# Fitting a helical minibinder to MutT

This site on MutT, a protein from Actinomycetes annotated as a DNA mismatch repair protein, posed a mixed chemical problem. Aromatic and aliphatic side chains lay among arginines and glutamates, so a binder had to cover greasy patches without stranding the charges beside them.

Target sequence: MDIRVAAYGVIVDNDRILLAHWNEGGRSGWTLPGGGIDPGEDPVDAVVREIAEETGYEAVAGDLLGIDSHIVPAEARFVEDAGPLHALRIVYRASVVGGTLTNELDGTTDEARWFPLHSIPSRRVELVNVALGMAGLA

Starting binder, 89 residues: QELTLAEKLGIKEDFIEEMELEFYKFLKEIKKQVKENPDLLKDPEKAAKEFAKIFKKIVGIDKKESKEFEKIAEKKIEKYLEKLLEENQ

Predicted structure:
């Protein structure tokens, strides 16, 4: 069984949450800033790096909110002849301490945006719902 | 040297994981629909083709290169339907 580990940030300021939009391959949807942990990288460093890459912000990780754990059975794996995947998603509370939100006006790259907690987009991955629950915000 | 699936689709490896999680949810929905309409099992290849098109729309991959993704999904769904057919014997 393969194991993958990723780290994500719940960033809330003035009743707004920071989400990242990913549209590579034509898909449109909102998720938490974050991603896979590089070899030898601590989870807190991974989430800070991914936030900077995806949003332009300098952030610090705060409390560990939880770890989301899923098994993807072999029949759902897209890689040929892959075994089951154990996906571990580490969720931190995080705060912006510097930088500016980066958006490309004419690009197709990832986008980040603040949303009011009462108006989070319906086009979002389930991780957002899980993380809001961990943070006591849903 | 073969390109990874993520390289073929022009997307991040982390996205493949999210797609696999969504696909797992979709397979459970397929099982539910087959229970309600067992006639889908009469032609698993045809049903798999139609389900793969639906899944591709759900995940929003609409680039020309996404035919590889649709083919992979179709193959996986057909195998799943054949498994369900064996379970109903």
């Amino acid at each position: 069984m393969d194991i993958r580990v990723a780290a994500y940030g719940v960033i809330v300021d003035n009743d707004r949450i920071l989400l990242a939009h990913w549209n590579e391959g034509g898909r449109s949807g909102w998720t938490l800033p974050g991603g896979g942990i590089d070899p030898g990288e601590d989870p807190v460093d991974a989430v800070v790096r991914e936030i900077a890459e995806e949003t332009g912000y300098e952030a610090v990780a705060g409390d560990l909110l939880g770890i989301d754990s899923h098994i993807v059975p072999a029949e759902a794996r897209f890689v040929e002849d892959a075994g089951p995947l154990h996906a571990l998603r580490i969720v931190y509370r995080a705060s912006v301490v510097g930088g500016t939100l980066t958006n490309e006006l004419d690009g197709t790259t990832d986008e980040a945006r603040w949303f009011p907690l009462h108006s989070i987009p319906s086009r979002r991955v389930e991780l957002v719902n899980v993380a809001l629950g961990m943070a006591g915000l849903a | 040297q073969e390109l990874t699936l993520a390289e073929k689709l022009g997307i991040k490896e982390d996205f493949i994981e999210e797609m696999e999680l969504e696909f797992y949810k979709f397979l459970k929905e397929i099982k539910k629909q087959v229970k309600e309409n067992p006639d889908l099992l009469k032609d698993p290849e045809k049903a798999a083709k139609e389900f793969a098109k639906i899944f591709k729309k759900i995940v929003g991959i609409d680039k020309k290169e996404s035919k590889e993704f649709e083919k992979i999904a179709e193959k996986k769904i057909e195998k799943y339907l054949e498994k369900l057919l064996e379970e109903n014997q």

All structures were models, and each gain, loss or tie in binding came from calculation rather than experiment. Every variant was built on the current lead and compared with it. Mutations always refer to the binder.

## Variant 1

With p.Phe15Ile and p.Ile58Glu, predicted binding was essentially unchanged, and the starting design stayed the lead. Phe15 had rested against the target's Trp22. Ile15 kept that contact and added Thr31, suggesting that a branched aliphatic group could replace the ring. Position 58 had no lasting partner in either form.

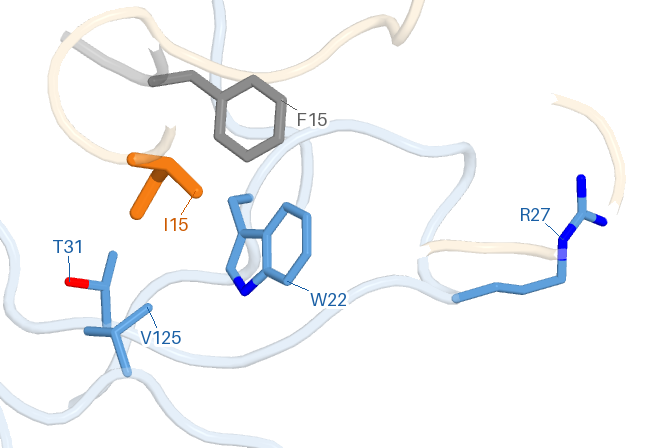
The p.Phe15Ile site with target Trp22, Arg27, Thr31 and Val125, showing the old side chain in gray, the new in orange and target residues in blue. In every panel, a dashed line is a polar contact in that particular model; the discussion ignores those that don't recur across predictions.

## Variant 2

The combination of p.Asp14Tyr, p.Glu20Val, p.Tyr24Phe and p.Ile61Glu was strongly disfavored by the calculation, which found no reliable docking. Glu20 had formed a salt bridge with target Arg77 and a hydrogen bond to the Phe78 backbone, neither possible for a valine side chain. Asp14 had also bonded to target backbone, at Gly36. Either loss could have contributed.

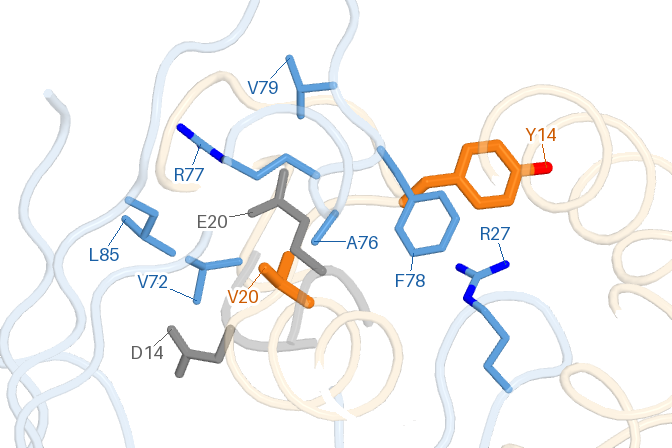
p.Glu20Val and p.Asp14Tyr, with target residues including Arg77, Phe78 and Val79.

## Variant 3

A design carrying p.Phe23His, p.Leu27Asp and p.Tyr80Trp was predicted to bind far worse, with no trustworthy placement. The three original residues had together covered target Glu75, Ala76 and Phe78. Aspartate at 27 would have brought negative charge toward Glu75, a plausible but unisolated cause.

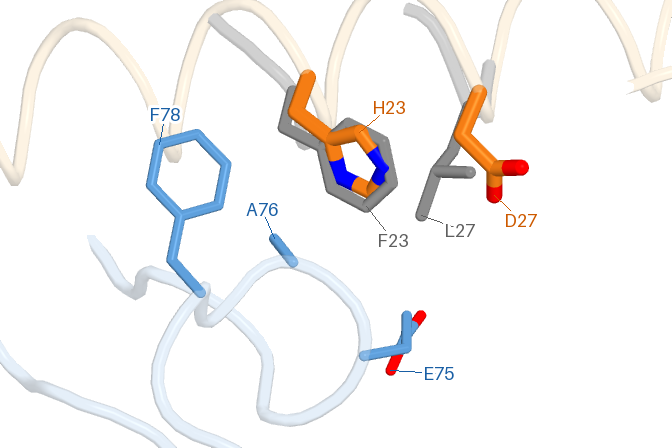
p.Phe23His and p.Leu27Asp beside target Glu75, Ala76 and Phe78.

## Variant 4

The calculation favored p.Phe15Ile, p.Leu21Ile, p.Tyr24His and p.Asp62Glu, and all four were carried forward. Ile15 again reached target Thr31. Ile21 stayed against His70 while exchanging Val72 for Arg89, His24 preserved tyrosine's contacts with Pro73 and Ala76, and Glu62 only grazed Glu24.

Elsewhere, binder Lys12 gained a salt bridge to target Glu50, and binder Glu18 a hydrogen bond to the Glu126 backbone. The benefit may have come from this wider adjustment.

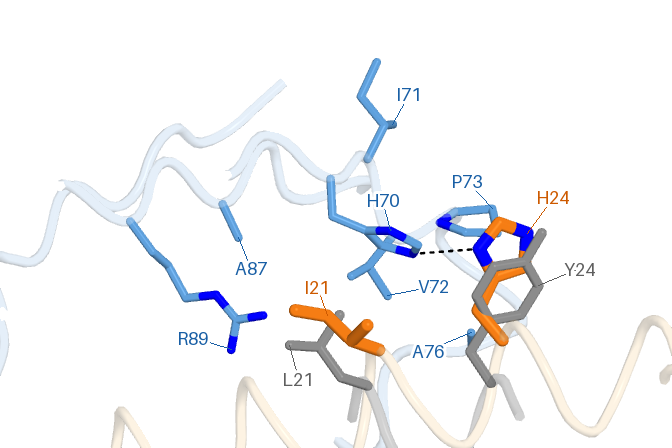
p.Tyr24His and p.Leu21Ile, with target residues including His70, Pro73, Ala76 and Arg89.

## Variant 5

Adding p.Asp14Ile, p.Ile72Ala and p.Lys75Gln made predicted binding worse, so the lead stood. Position 14 remained marginal to the interface. Ala72 still met target Phe78, though with less hydrocarbon to offer, and Gln75 gave up lysine's salt bridge to target Glu80. Binder Lys12 also lost its links to Gly34 and Glu50, and new contacts elsewhere apparently did not compensate.

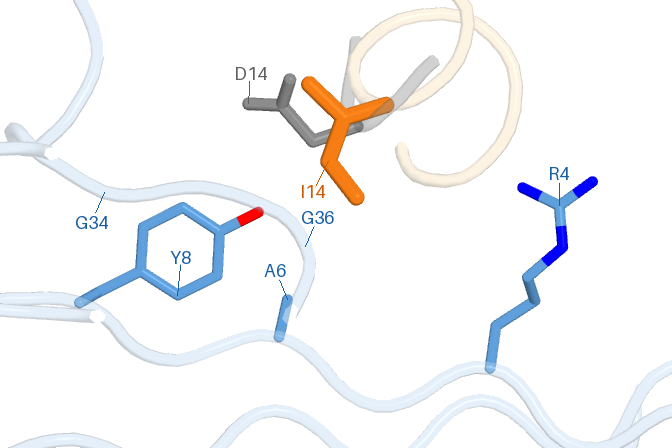
p.Asp14Ile near target Arg4, Ala6, Tyr8, Gly34 and Gly36.

## Variant 6

Together, p.Lys12Tyr, p.Met19Phe, p.Glu20Leu and p.Ile72Asn were heavily disfavored by the calculation. The binder adopted a different pose. Tyrosine could not reproduce Lys12's salt bridges to target Glu50 and Glu54. Leu20 lay against Thr108, having left Arg77 and Phe78, and Asn72 also left Phe78, although Phe19 still touched it. Removing several anchors at once probably released the original arrangement.

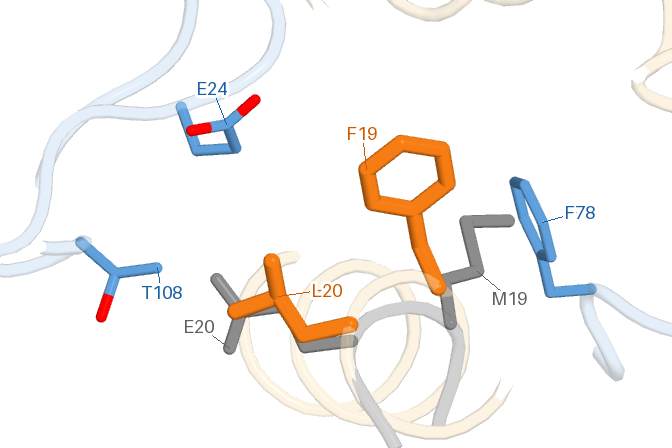
p.Glu20Leu and p.Met19Phe with target Glu24, Phe78 and Thr108, the old binder superposed on the new pose.

## Variant 7

On its own, p.Lys63Met made no appreciable difference to predicted binding and was not kept. Neither side chain at this loop position engaged the target consistently, which fit the neutral result.

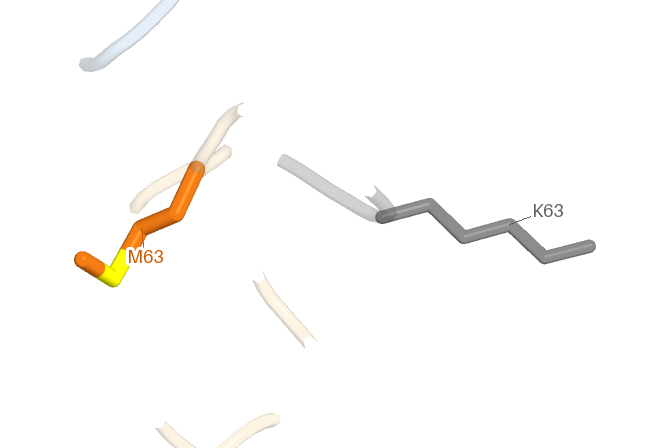
p.Lys63Met, with the old binder superposed on the new pose and no target residue near enough to draw.

## Variant 8

The set p.Glu13Tyr, p.Glu20Asp and p.Glu22Asp was predicted to bind worse than the current lead. Tyr13 settled against target Arg4, and Asp20 retained both the Arg77 salt bridge and the Phe78 backbone bond. However, the shorter Asp22 only brushed Glu126, and binder Lys12 lost its bonds to Gly34, Glu50 and Glu54. Those losses may have outweighed what was preserved.

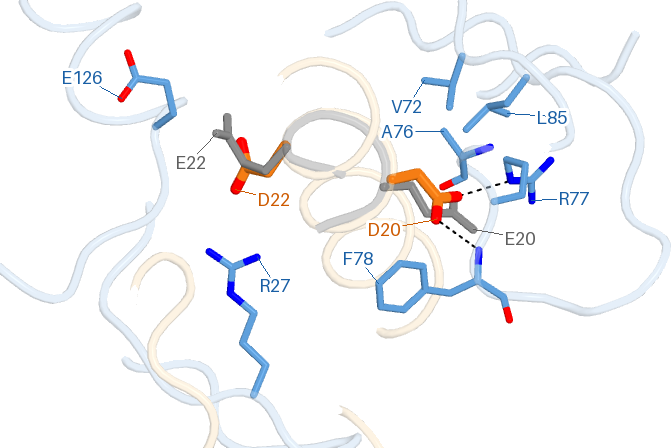
p.Glu20Asp and p.Glu22Asp, with target residues including Arg77, Phe78 and Glu126.

## Variant 9

The pair p.Glu20Gln and p.Phe69Leu was favored by the calculation and became the lead. Gln20 replaced the salt bridge to target Arg77 with a hydrogen bond and kept the Phe78 backbone bond, so a negative charge seemed dispensable here. Leu69 touched Phe78, as phenylalanine had. A neutral amide can be cheaper to bury than a carboxylate, but the two mutations were not tested apart.

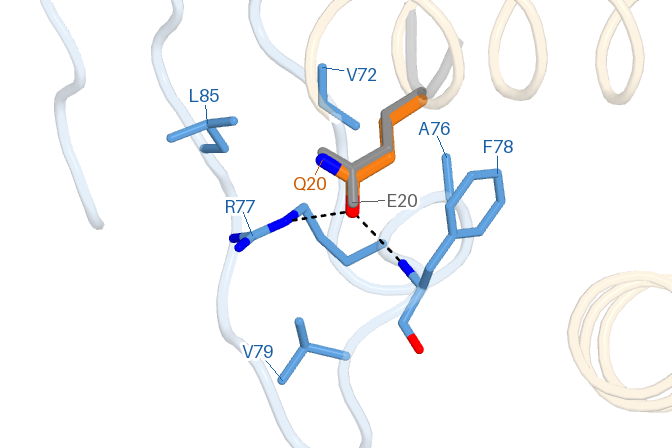
p.Glu20Gln among target Val72, Ala76, Arg77, Phe78, Val79 and Leu85.

## Variant 10

With p.Gln1Ser, p.Asp14Gly and p.Lys63Met, the design was predicted to bind better, and all three were retained. Position 1 stayed clear of the target. Gly14, like aspartate, only skimmed Arg4 and Tyr8, while Met63 came lightly against Asn23 and Ser28. Binder Ile15 regained a contact with Thr31 that had lapsed in variant 9.

The methionine alone had been neutral in an earlier lead, and these modest contact changes did not clearly explain the gain.

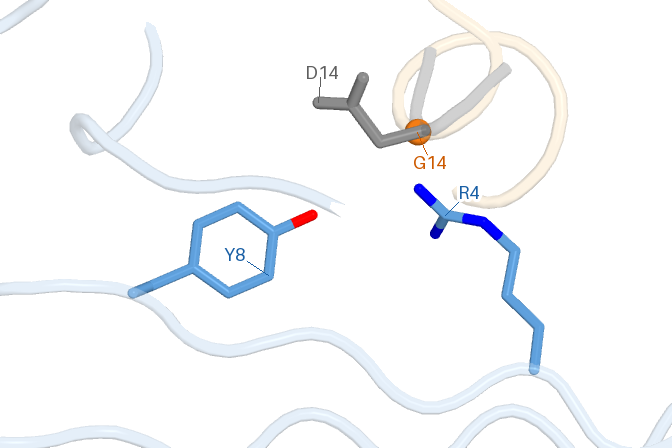
p.Asp14Gly near target Arg4 and Tyr8.

## Variant 11

Predicted binding became much worse with p.Glu13Asn and p.Lys83Leu, and both were dropped. Glu13 had lain against target Arg4, which the shorter, neutral asparagine scarcely reached. Leu83 lost lysine's salt bridge to target Glu75 and found no replacement. Each mutation removed a charge facing its opposite, a likely source of the penalty.

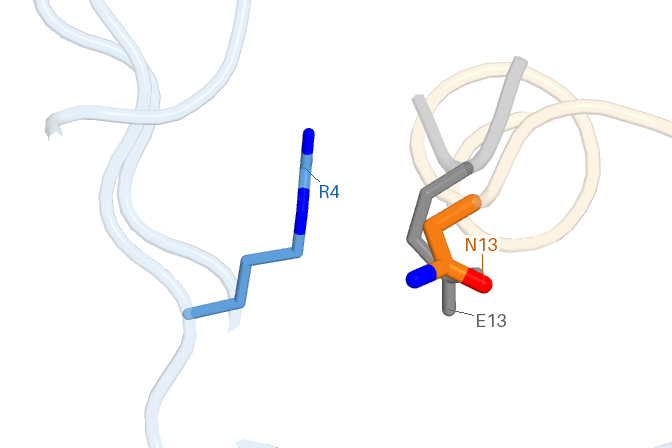
p.Glu13Asn beside target Arg4.

## Variant 12

The single mutation p.Met19Leu was favored by the calculation and joined the lead. Methionine had touched target Trp22 and Phe78, whereas leucine touched only Phe78. Binder Phe55 also lost Phe78, and binder Glu62 lost a salt bridge to Arg123, so the contacts did not explain the improvement. Leucine's lower flexibility and good fit to a helix may have helped.

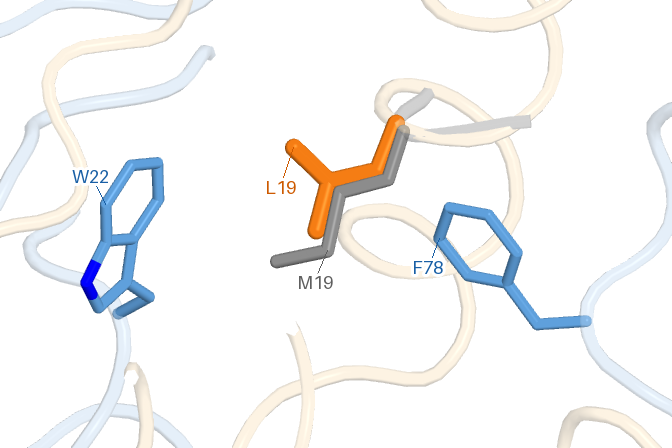
p.Met19Leu with target Trp22 and Phe78.

## Variant 13

The calculation strongly disfavored p.Gly10Tyr, p.Glu18Trp, p.Met63His and p.Glu65Lys, leaving no dependable model of the complex. Glu18 had paired with target Arg89 and hydrogen-bonded to the backbone of Glu126 and Leu127. A bulky indole could not accept those bonds, making it a reasonable suspect. Met63's contacts with target Trp22 and Ser28 were also at stake.

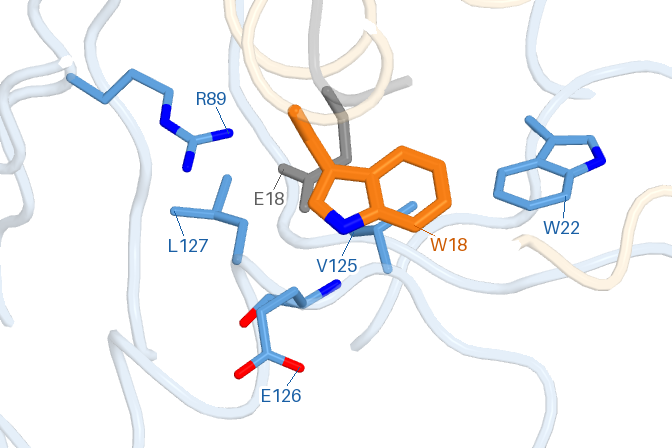
p.Glu18Trp superposed on the earlier pose, with target Trp22, Arg89, Val125, Glu126 and Leu127.

## Variant 14

A design with p.Glu18Tyr, p.Lys25Tyr, p.Glu65Arg and p.Lys76Arg was predicted to bind far worse. The pose shifted, and Tyr18 kept none of glutamate's contacts. Tyr25 met target His70 and Glu126, Arg76 added a bond to the Glu75 backbone, and position 65 stayed unengaged. Binder Glu2 and Lys12 lost their salt bridges to Arg77 and Glu54. As in variant 13, the result was consistent with a need for a carboxylate at 18.

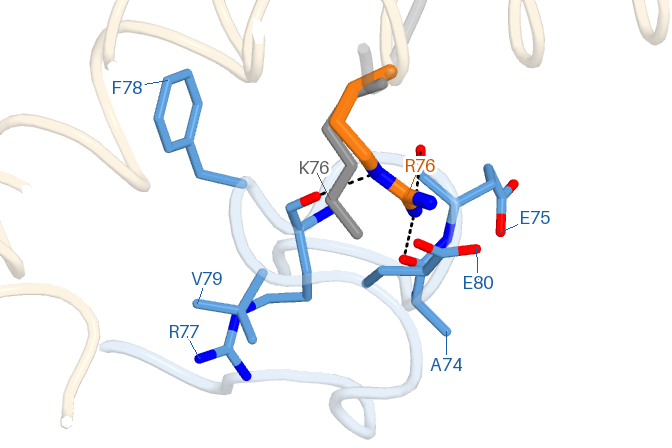
p.Lys76Arg, with target residues including Glu75, Arg77 and Phe78.

## Variant 15

Combining p.Glu2Leu, p.Ile16Val, p.Gln20Lys and p.Ile21Pro was sharply disfavored by the calculation, and the docking became uncertain. Leu2 could not keep the salt bridge to target Arg77, and Lys20 would have placed positive charge beside that same arginine. Proline, replacing the isoleucine against target His70, could also have distorted the main binding helix.

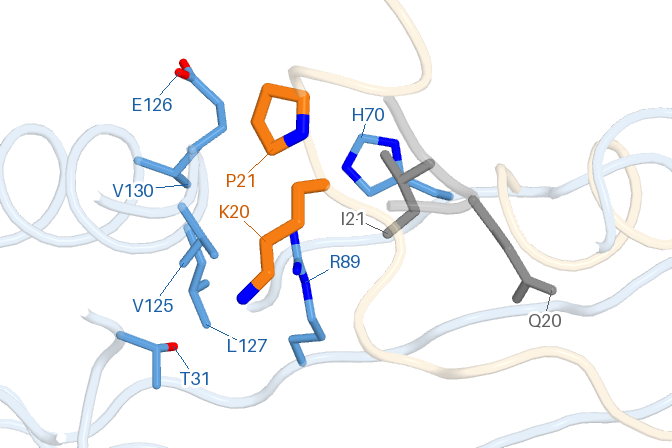
p.Gln20Lys and p.Ile21Pro superposed on the earlier pose, with target residues including His70, Arg89 and Glu126.

## Variant 16

The charge reversal p.Lys32Glu left predicted binding about level, and the lead was unchanged. Position 32 lay on the main binding helix, but neither side chain had a regular target partner, which probably explained the tolerance.

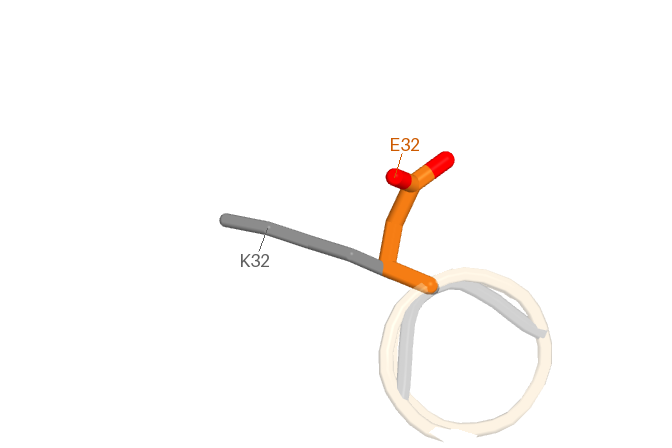
p.Lys32Glu, with no target residue close enough to be shown.

## Variant 17

With p.Ile15Ser, p.Glu17Leu, p.Ile21Gln and p.Lys76Val, predicted binding was far worse, and no convincing complex emerged. Polar groups replaced the isoleucines facing target Trp22, Thr31 and His70. Meanwhile, hydrocarbons replaced Glu17, which had paired with target Arg4, and Lys76, which had bonded to the Arg77 backbone. Any of these apparent mismatches could have mattered.

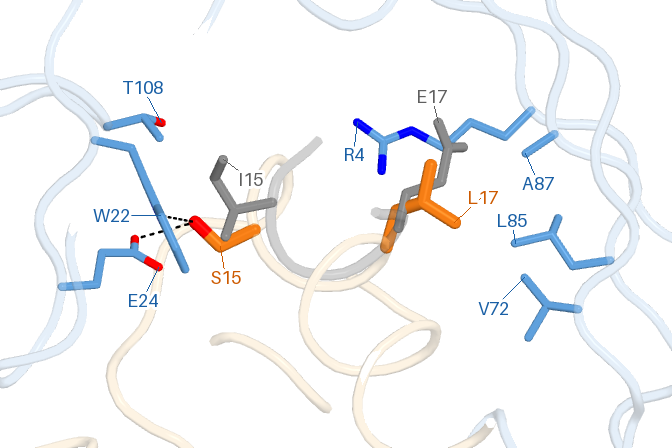
p.Glu17Leu and p.Ile15Ser, with target residues including Arg4, Trp22 and Ala87.

## The resulting design

Variant 12 was the best overall, combining the mutations from variants 4, 9, 10 and 12. It was predicted to bind far better than the starting design, with a confidently modelled interface.

Final sequence: SELTLAEKLGIKEGIIEELQIEFHKFLKEIKKQVKENPDLLKDPEKAAKEFAKIFKKIVGIEMKESKELEKIAEKKIEKYLEKLLEENQ

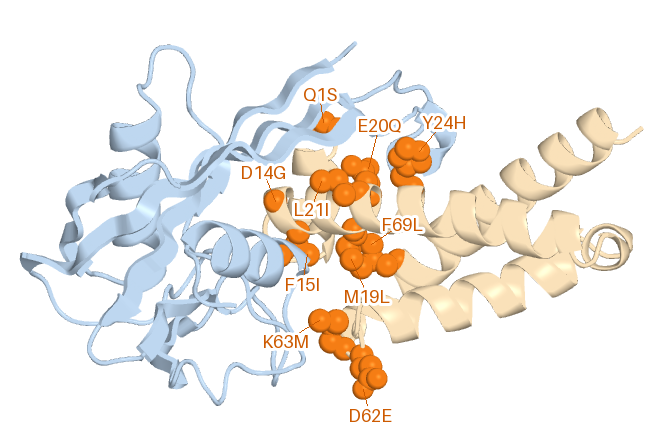
The final complex, with the target in pale blue, the binder in pale orange and side chains differing from the start as orange spheres.

## What the predictions favored

The predictions favored a hydrophobic cluster around target Phe78, supplied by binder Leu19, Phe23, Leu69 and Ile72. Binder Leu27 and Tyr80 extended the cover toward Glu75, and His24 lay over Pro73 and Ala76 while bonding to the Ile71 backbone. Aliphatic groups at 15 and 21 suited target Trp22 and His70.

Around this cluster, the preferred designs matched charges. Binder Glu18 paired with target Arg89 and the nearby backbone, Glu13 and Glu17 with Arg4, Glu2 with Arg77, Lys12 with Glu54, and Lys83 with Glu75. Position 20 did best as glutamine, polar enough to bond to the Phe78 backbone.

The changes to avoid were aromatics at 18, hydrophobic or positive groups at 20, polar substitutions in the cluster, proline in the binding helix and removal of paired charges. These warnings all came from variants with several mutations, so the predictions supported the overall pattern more firmly than any single rule.